The binder covers a mixed patch on ExbD, a biopolymer transporter protein from Zunongwangia: an exposed strand, the loop and helix ends beside it, and a scatter of greasy side chains ringed by charged ones. ExbD works with ExbB and TonB to power transport across the bacterial outer membrane, and the chain used here may be only one domain of it. Every structure and every binding effect described below comes from computation; nothing has been measured in the laboratory.

Target, ExbD: MGINAQSSIENNNVFYLNVFINANKTIYVEEEKTSFQDVQNQVTKMLRKQPFKLDQQIIFRIFGDKDLDMGYIIDVNAEMRKAIQENIKTERYLLETKKLNIDGQNWFQKIDLKALKQ

Starting binder, a small helical protein: GKEEEEKIVEEVYKEVLSSPAREEILKSGLNPGIRAIKFAKLVDLMESVVAEKVKNLPEDKRKEAVKKLSNIVFNKVKKLIFKLLEELEKQ

Predicted starting complex, target first:
Amino acid sequence: MGINAQSSIENNNVFYLNVFINANKTIYVEEEKTSFQDVQNQVTKMLRKQPFKLDQQIIFRIFGDKDLDMGYIIDVNAEMRKAIQENIKTERYLLETKKLNIDGQNWFQKIDLKALKQ
Amino acid sequence: GKEEEEKIVEEVYKEVLSSPAREEILKSGLNPGIRAIKFAKLVDLMESVVAEKVKNLPEDKRKEAVKKLSNIVFNKVKKLIFKLLEELEKQ
């Protein structure tokens, strides 16, 4: 059995757009502290920065403190989805942010996003 | 009323936790590096079950009820999941 010459279609071409919400309901779209009212606009801005690729998949990831009210996390996700008409897969994680000592602007450095491979 | 809502919440809670998805959720909650649960499937399941139980309401009231009841159920379920994760860490 030979190697498939179409290895380019097996691509790992996934763009993750990550949002973090701390225990005080402060939102970070990637590294940018973002008000709830600005979530849609900030997500739109980041999606527009991506070069178009025919087979690129976009996945949203939301990391929220485990003690957040789930309605708030659901509302933030709804604001993100307003930025794009497609049915975007969303991965949602609850973090023990106090145990992980994750609180604010450097959250991205403390979460090993590569270790989240399924 | 409130008693009817509580009955719905308990029925959804039992249905969610009796499904095979419980073990899959616990496995996703042990991801290295973040000690988190992946709860997207849980939210989707919970919303679908709640939607079935309130299907006889007008559409705008159905959407409001689904959001409210799903929030209550998911808050209960996540407490249990984090308790189970803590027990697993002691092993």

On the target, the strand T90 to L95 forms the middle of the site. M70 lies to one side with the loop K66 to L68, while L100, I111, A115 and L116 provide more nonpolar surface. Charge comes from E91, R92, E96, K99 and K110.

The binder meets this patch with two elements. Its loop from I34 to F39 runs along the strand, where I37 and F39 form backbone-to-backbone hydrogen bonds with L94 and R92. Its helix 4 sets F74 on M70, while the side chains of N71, N75 and K78 hydrogen-bond around the K66 to G71 stretch, and F82 covers K66, L94 and E96. Each trial below changes the best design so far and is compared with it.

The first trial makes the substitutions R35Q and F74W. Together they are predicted to be damaging, so the starting design remains the best design so far. Binder R35 only grazes L94, L95 and E96, whereas F74 rests on target M70. The variant's placement is too uncertain for its contacts to be read. One inference is that the larger W74 fits poorly where F74 sits, though R35Q may contribute.

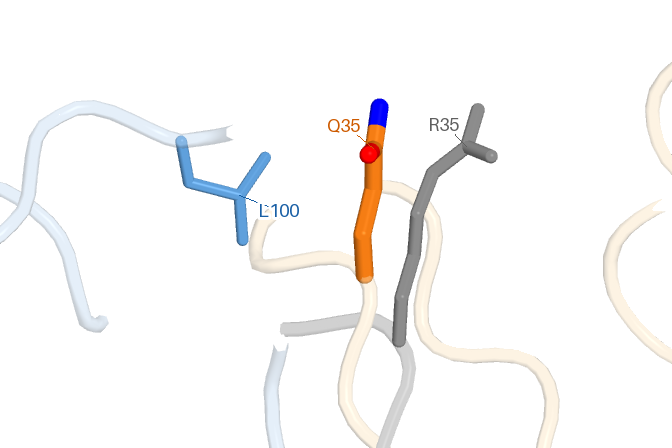
R35Q in the binder near target L100, with the old side chain in gray, the new one in orange and the target in blue. These views use one predicted model apiece and draw its polar contacts as dashes; a bond that most other predictions lack is treated as absent in the text.

The next trial combines E15K, in helix 1, with K38S, in the strand-facing loop. The pair is predicted to be advantageous, and it is carried forward. E15 has no steady target contact before or after the change. Position 38 lies against target Y93 as K and still does as S, so the contacts do not explain the gain. Losing a positive charge close to R92 may help, but this is only an inference.

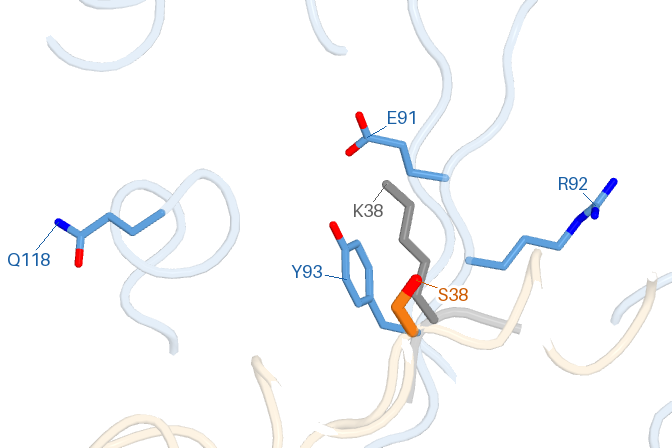
K38S in the binder loop, with target E91, R92, Y93 and Q118.

S38G and F74Q come next, and the pair is predicted to be severely damaging; it is dropped. In the best design so far, S38 touches Y93 and F74 covers M70 and L94. With both substitutions, the model no longer places the binder reliably. Q74 offers a polar amide where an aromatic ring met nonpolar side chains, a likely part of the loss, although S38G changes at the same time.

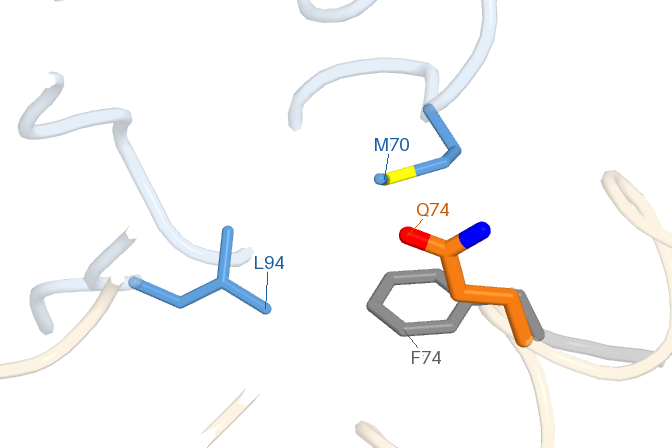
F74Q, laid onto the earlier design's pose, beside target M70 and L94.

Now K27M in helix 2 is paired with R35K in the loop. The result is predicted to be tolerated, with no real change, so the best design so far stands. K27 has only a faint contact with target Q118, and M27 has none that lasts. R35 pairs with E96 but also sits near the like-charged K99; K35 gives up the salt bridge and rests on L100 instead. The new nonpolar contact may offset the lost ionic one.

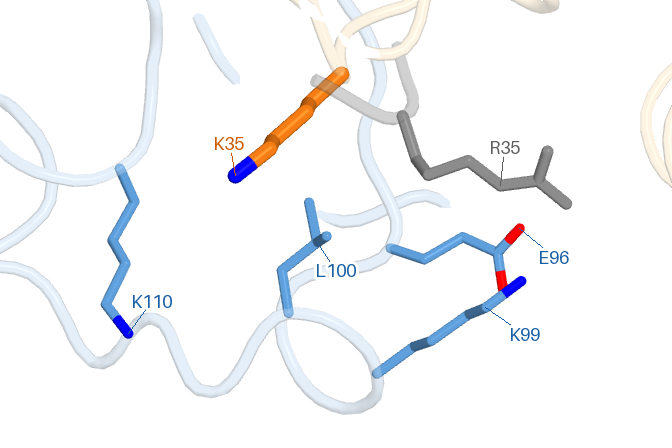
R35K in the binder loop, with target E96, K99, L100 and K110.

In the following trial the substitutions are K27L and A36K. This pair is predicted to be severely damaging and is not kept. Binder A36 is a small side chain resting on target L95, while K27 contributes little. The variant has no dependable placement, so its new contacts are unknown. A long, charged K in place of a small, nonpolar A is a plausible cause, but the trial cannot separate it from K27L.

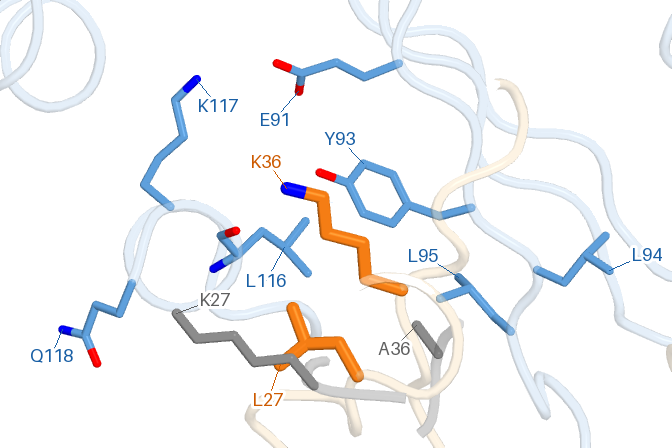
A36K and K27L, laid onto the earlier design's pose, near target residues including Y93, L94, L95 and L116.

I34R and F39D then put charge at both ends of the loop. They are predicted to be damaging, and the best design so far is unchanged. I34 sits on I111 and L116; F39 covers M70, R92, Y93 and L94 while its backbone bonds to that of R92. The model cannot settle on a placement for the variant. Charged groups probably make poor substitutes for nonpolar ones here, even with R92 available to D39.

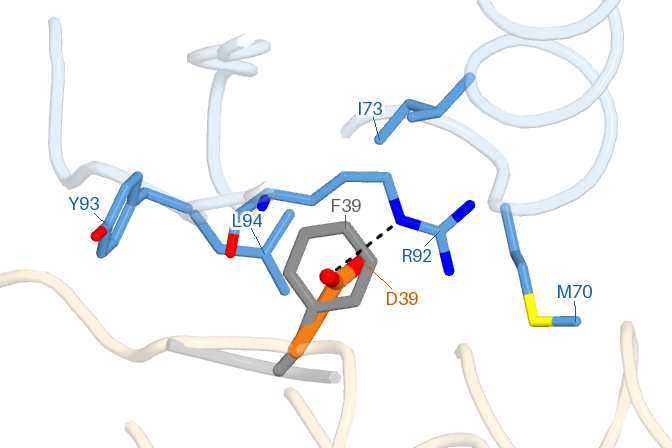
F39D in the binder, with target M70, I73, R92, Y93 and L94.

Another trial at the end of the loop makes F39I and the neighboring A40N, at the start of helix 3. The pair is predicted to be advantageous and becomes the best design so far. I39 keeps the backbone bond to R92 and still packs against R92 and L94, though it gives up M70 and Y93. A40 barely reaches R92, whereas N40 lies against E91 and its side chain bonds to the backbone of R92. That added polar contact may account for the gain, but neither substitution is tested alone.

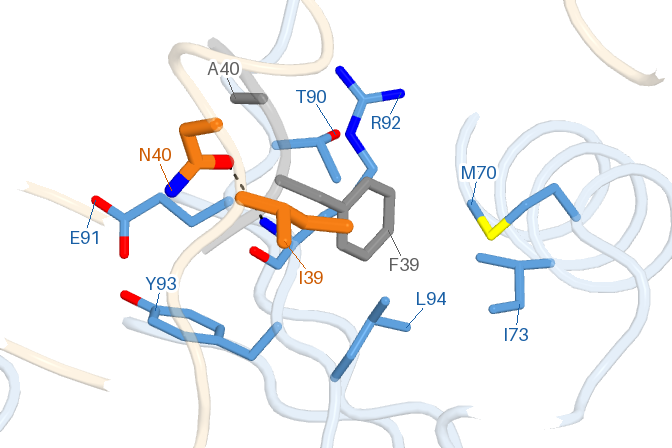
F39I and A40N beside the target strand, with M70, I73 and T90 to L94.

N31I, in the loop before I34, is tried with F74N. Together they are predicted to be damaging, and both are set aside. N31 has no steady contact, while I31 reaches target L116. N74 still touches M70, and R35, A36 and I39 even gain contacts with E96, L95 and M70. More contacts, then, do not guarantee a better prediction. Polar N74 may suit the nonpolar M70 less well than F74 does.

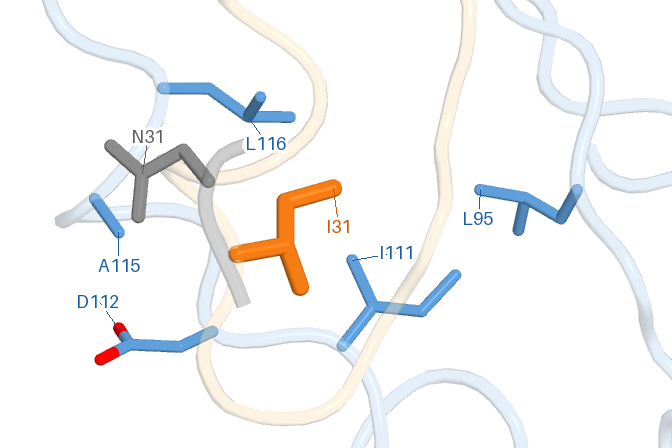
N31I, with the old binder laid onto the new pose, near target L95, I111, D112, A115 and L116.

N31I returns, this time with N75D in helix 4. The combination is predicted to be damaging, so the best design so far holds. I31 again reaches L116, and N40 picks up hydrogen bonds to R92 and to the backbone of T90. Yet N75, which bonds to D69 and to the backbone of M70, is replaced by a D75 with no lasting contact. Repulsion between D75 and target D69 is a reasonable inference.

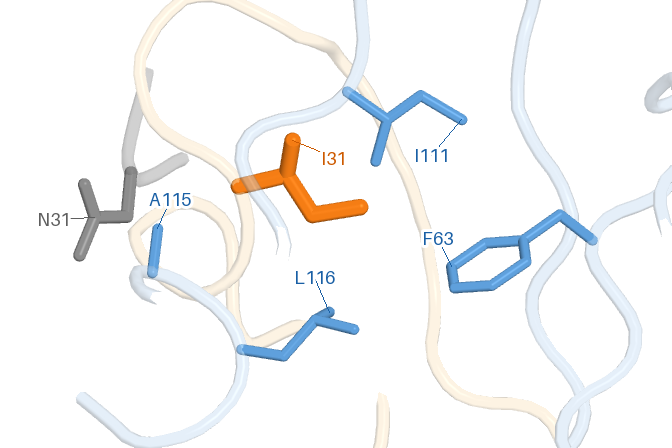
N31I, with the old binder laid onto the new pose, near target F63, I111, A115 and L116.

R35D and I37W are tested together in the loop. They are predicted to be tolerated, leaving the prediction about level, and are not carried forward. R35 packs on target L100, which D35 hardly touches. W37 keeps the backbone bond to L94 and adds contact with L95 and E96. The wide aromatic side chain may make up for what is lost at position 35.

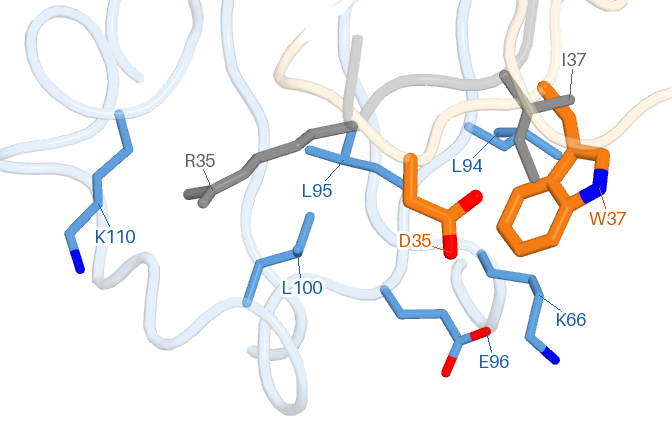
I37W and R35D along the binder loop, with target residues including L94, L95, E96 and L100.

I37F with N75Y is the next pair, and it is predicted to be damaging; the best design so far survives. F37 keeps the backbone bond to L94. Y75, however, has no steady contact where N75 bonds to D69 and the backbone of M70, and K78 loses its contact with L94. New touches from I34 to D112 and from V43 to M70 do not compensate. Loss of the N75 amide is the likelier reason, though I37F is not cleared.

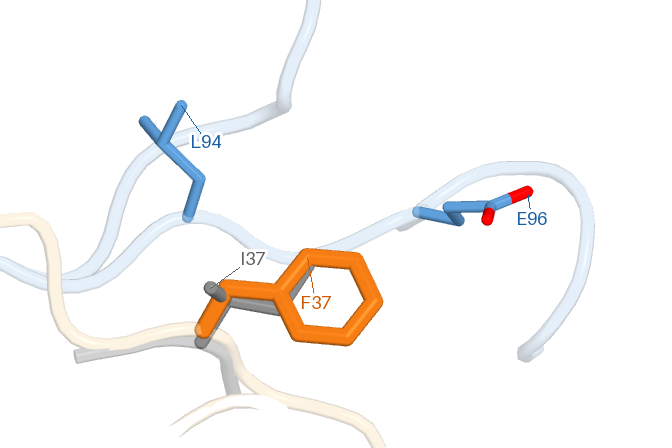
I37F in the binder, with target L94 and E96.

With I39V and F82M, two nonpolar side chains are exchanged for other nonpolar ones. The pair is predicted to be tolerated, essentially a tie, so it is not adopted. V39 keeps every contact of I39: the backbone bond to R92 and the packing on R92 and L94. M82 holds L94 but lets go of K66, while binder E47 gains a salt bridge with R92. Similar size and polarity at position 39 probably explain much of this tolerance.

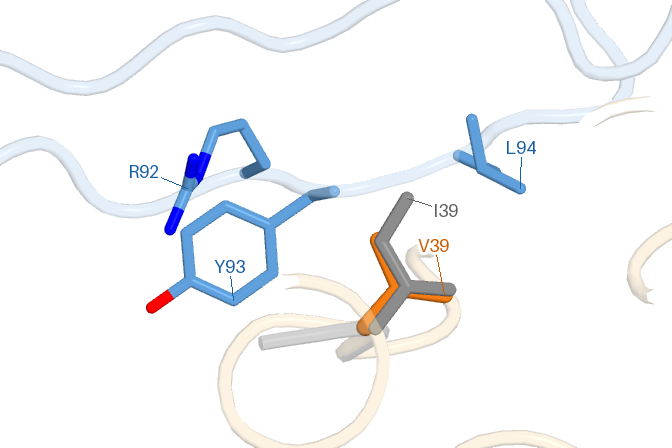
I39V in the binder, with target R92, Y93 and L94.

K27N and K67H change two positively charged binder residues. They are predicted to be tolerated, with little difference either way, and the best design so far remains. N27 loses only the faint contact with Q118. K67 in helix 4 forms a salt bridge with target D75; H67 gives that up and settles against G71. The salt bridge therefore seems to add little in the prediction, unless K27N masks its loss.

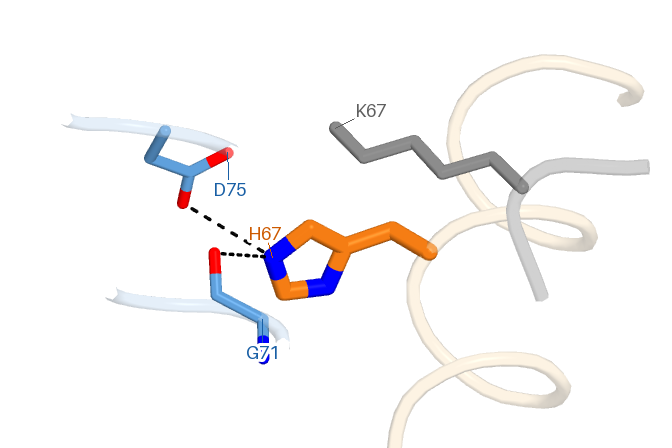
K67H in binder helix 4, with target G71 and D75.

The trial of N40R and F74L revisits two contact positions. It is predicted to be severely damaging, and neither substitution is kept. N40 touches E91 and its side chain bonds to the backbone of R92, while F74 packs on M70. No trustworthy placement emerges for the variant. R40 brings a positive charge close to target R92, which may hurt, but F74L also removes an aromatic ring and the two effects cannot be divided.

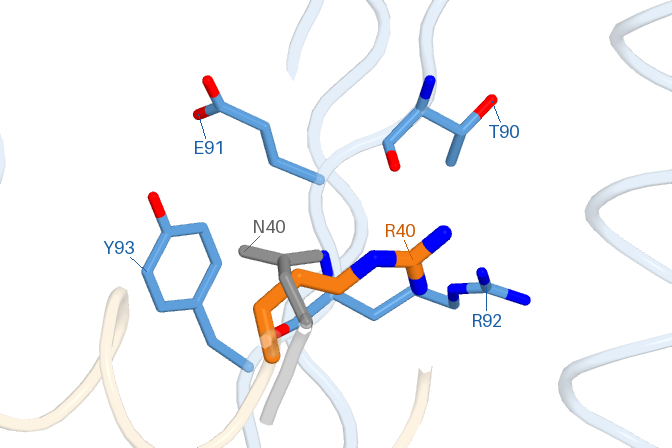
N40R, laid onto the earlier design's pose, beside target T90, E91, R92 and Y93.

I37F comes back, now with F82M. The pair is predicted to be damaging, so the best design so far stays in place. F37 again keeps the backbone bond to L94, while M82 only brushes K66 and L94, which F82 covers more firmly. That weaker contact may matter, yet F82M is tolerated alongside I39V, so the contacts leave the cause open.

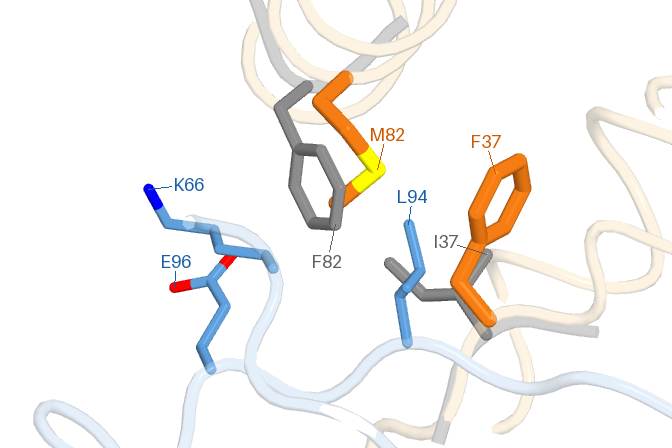
I37F and F82M in the binder, with target K66, L94 and E96.

N40L is joined by N71Y in helix 4. Together they are predicted to be severely damaging and are rejected. The whole binder shifts on the target. L40 has no lasting contact, so the bond to the backbone of R92 and the touch on E91 disappear. Y71 bonds to D69 rather than to the backbone of G71, and N75 loses its bonds. L40 cannot hydrogen-bond through its side chain, which probably contributes.

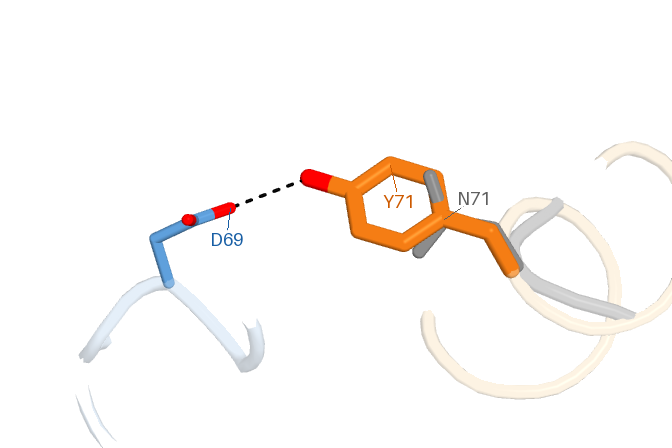
N71Y, with the old binder laid onto the new pose, near target D69.

A36F and I39D are made together in the loop. The outcome is predicted to be damaging, and the best design so far is retained. F36 packs on L94 and forms a backbone bond with it, but the loop rearranges: I37 loses its own bond to L94, and S38 leaves Y93. D39 barely touches T90 and R92, where I39 packs on R92 and L94. Replacing a nonpolar side chain with a charged one is a likely weakness.

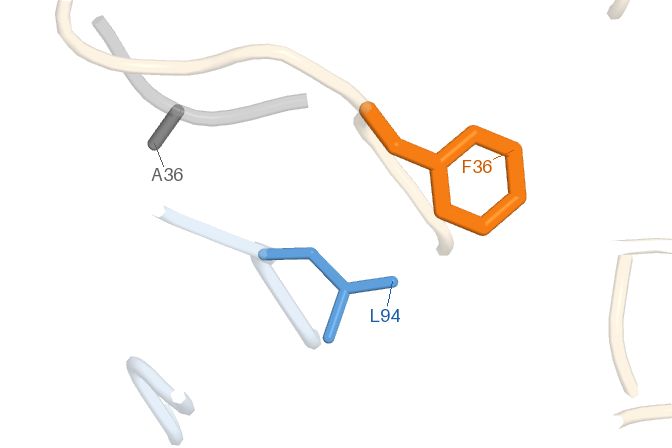
A36F, with the old binder laid onto the new pose, near target L94.

Next come I34T and K78L, a pair predicted to be tolerated, with no clear shift; the best design so far does not change. In this model I34 only lightly touches I111, D112, A115 and L116, and T34 loses even that. K78 bonds through its side chain to the backbone of K66 and L68. L78 cannot, but it still packs on M70 and L94, and this shared nonpolar contact may soften the loss.

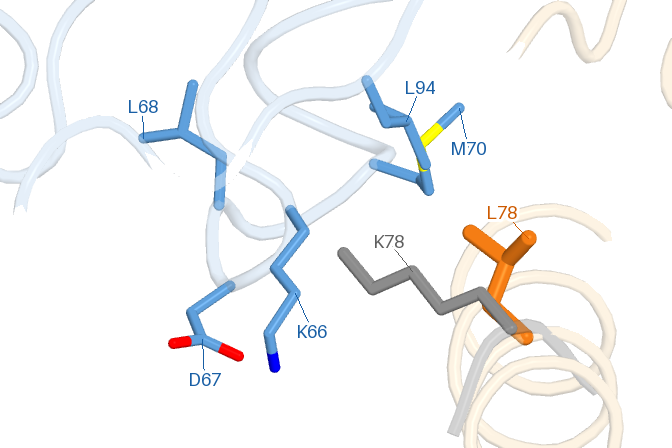
K78L in binder helix 4, with target K66, D67, L68, M70 and L94.

V43L and L45I reshape helix 3 with side chains of the same nonpolar kind. They are predicted to be strongly advantageous, and both are carried forward. V43 packs on R92, whereas the longer L43 reaches target M70, a nonpolar match that may help. L45 and I45 have no steady target contact. Elsewhere, G33 gains a backbone bond with D112, I37 packs on L94, and N40 bonds to the backbone of T90, while K67, N71 and N75 lose hydrogen bonds or salt bridges. The contacts cannot say how the gain divides between the two substitutions.

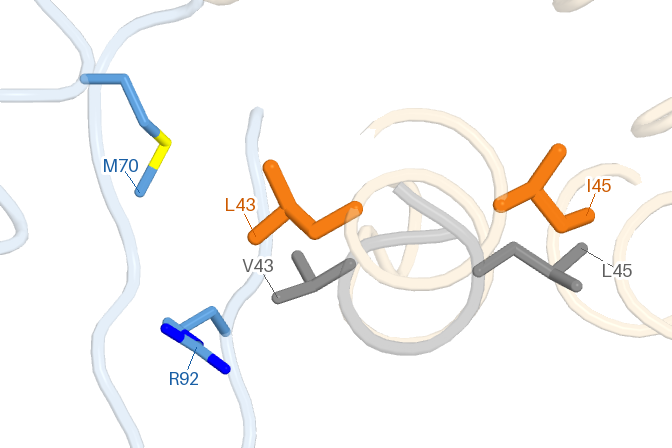
V43L and L45I in binder helix 3, with target M70 and R92.

That last pair completes the best design overall, which carries E15K, K38S, F39I, A40N, V43L and L45I. It is predicted to be far better than the start, with a confidently modelled interface.

Final binder: GKEEEEKIVEEVYKKVLSSPAREEILKSGLNPGIRAISINKLLDIMESVVAEKVKNLPEDKRKEAVKKLSNIVFNKVKKLIFKLLEELEKQ

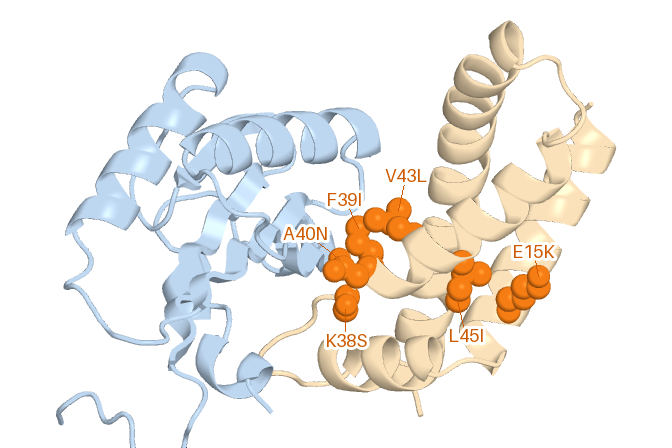
The whole final complex, with the target in pale blue, the binder in pale orange and the side chains that differ from the start as orange spheres.

What this target wants, as far as the predictions go, is a loop that follows the strand and helices that cover M70 and L94. Position 39 favors a medium nonpolar side chain: I39 is in the final design and V39 is tolerated, while D39 appears only in damaging pairs. Position 37 keeps its backbone bond to L94 as I, W or F, but both pairs with F fare worse. Position 36 is best left small, since K and F each belong to losing pairs.

At position 40, the predictions favor N, whose side chain bonds to the backbone of T90 and R92; the pairs with R or L are severely damaging. Position 74 favors F against M70 and L94, as every pair that replaces it with W, Q, N or L does worse. L43 adds nonpolar contact with M70 and belongs to the largest gain, although L45I shares the credit.

Other positions look more forgiving. R35 can become K, or D alongside I37W, and K67, K78 and F82 each change in at least one tolerated pair. N75 is less clear: replacing it with D or Y accompanies a loss, yet its bonds are absent from the final interface. The safest reading is to avoid charge where the loop meets nonpolar surface, to keep the aromatic ring on M70, and not to judge a design by added contacts alone. Since all these substitutions were made in pairs, single changes would be the natural way to test each lesson.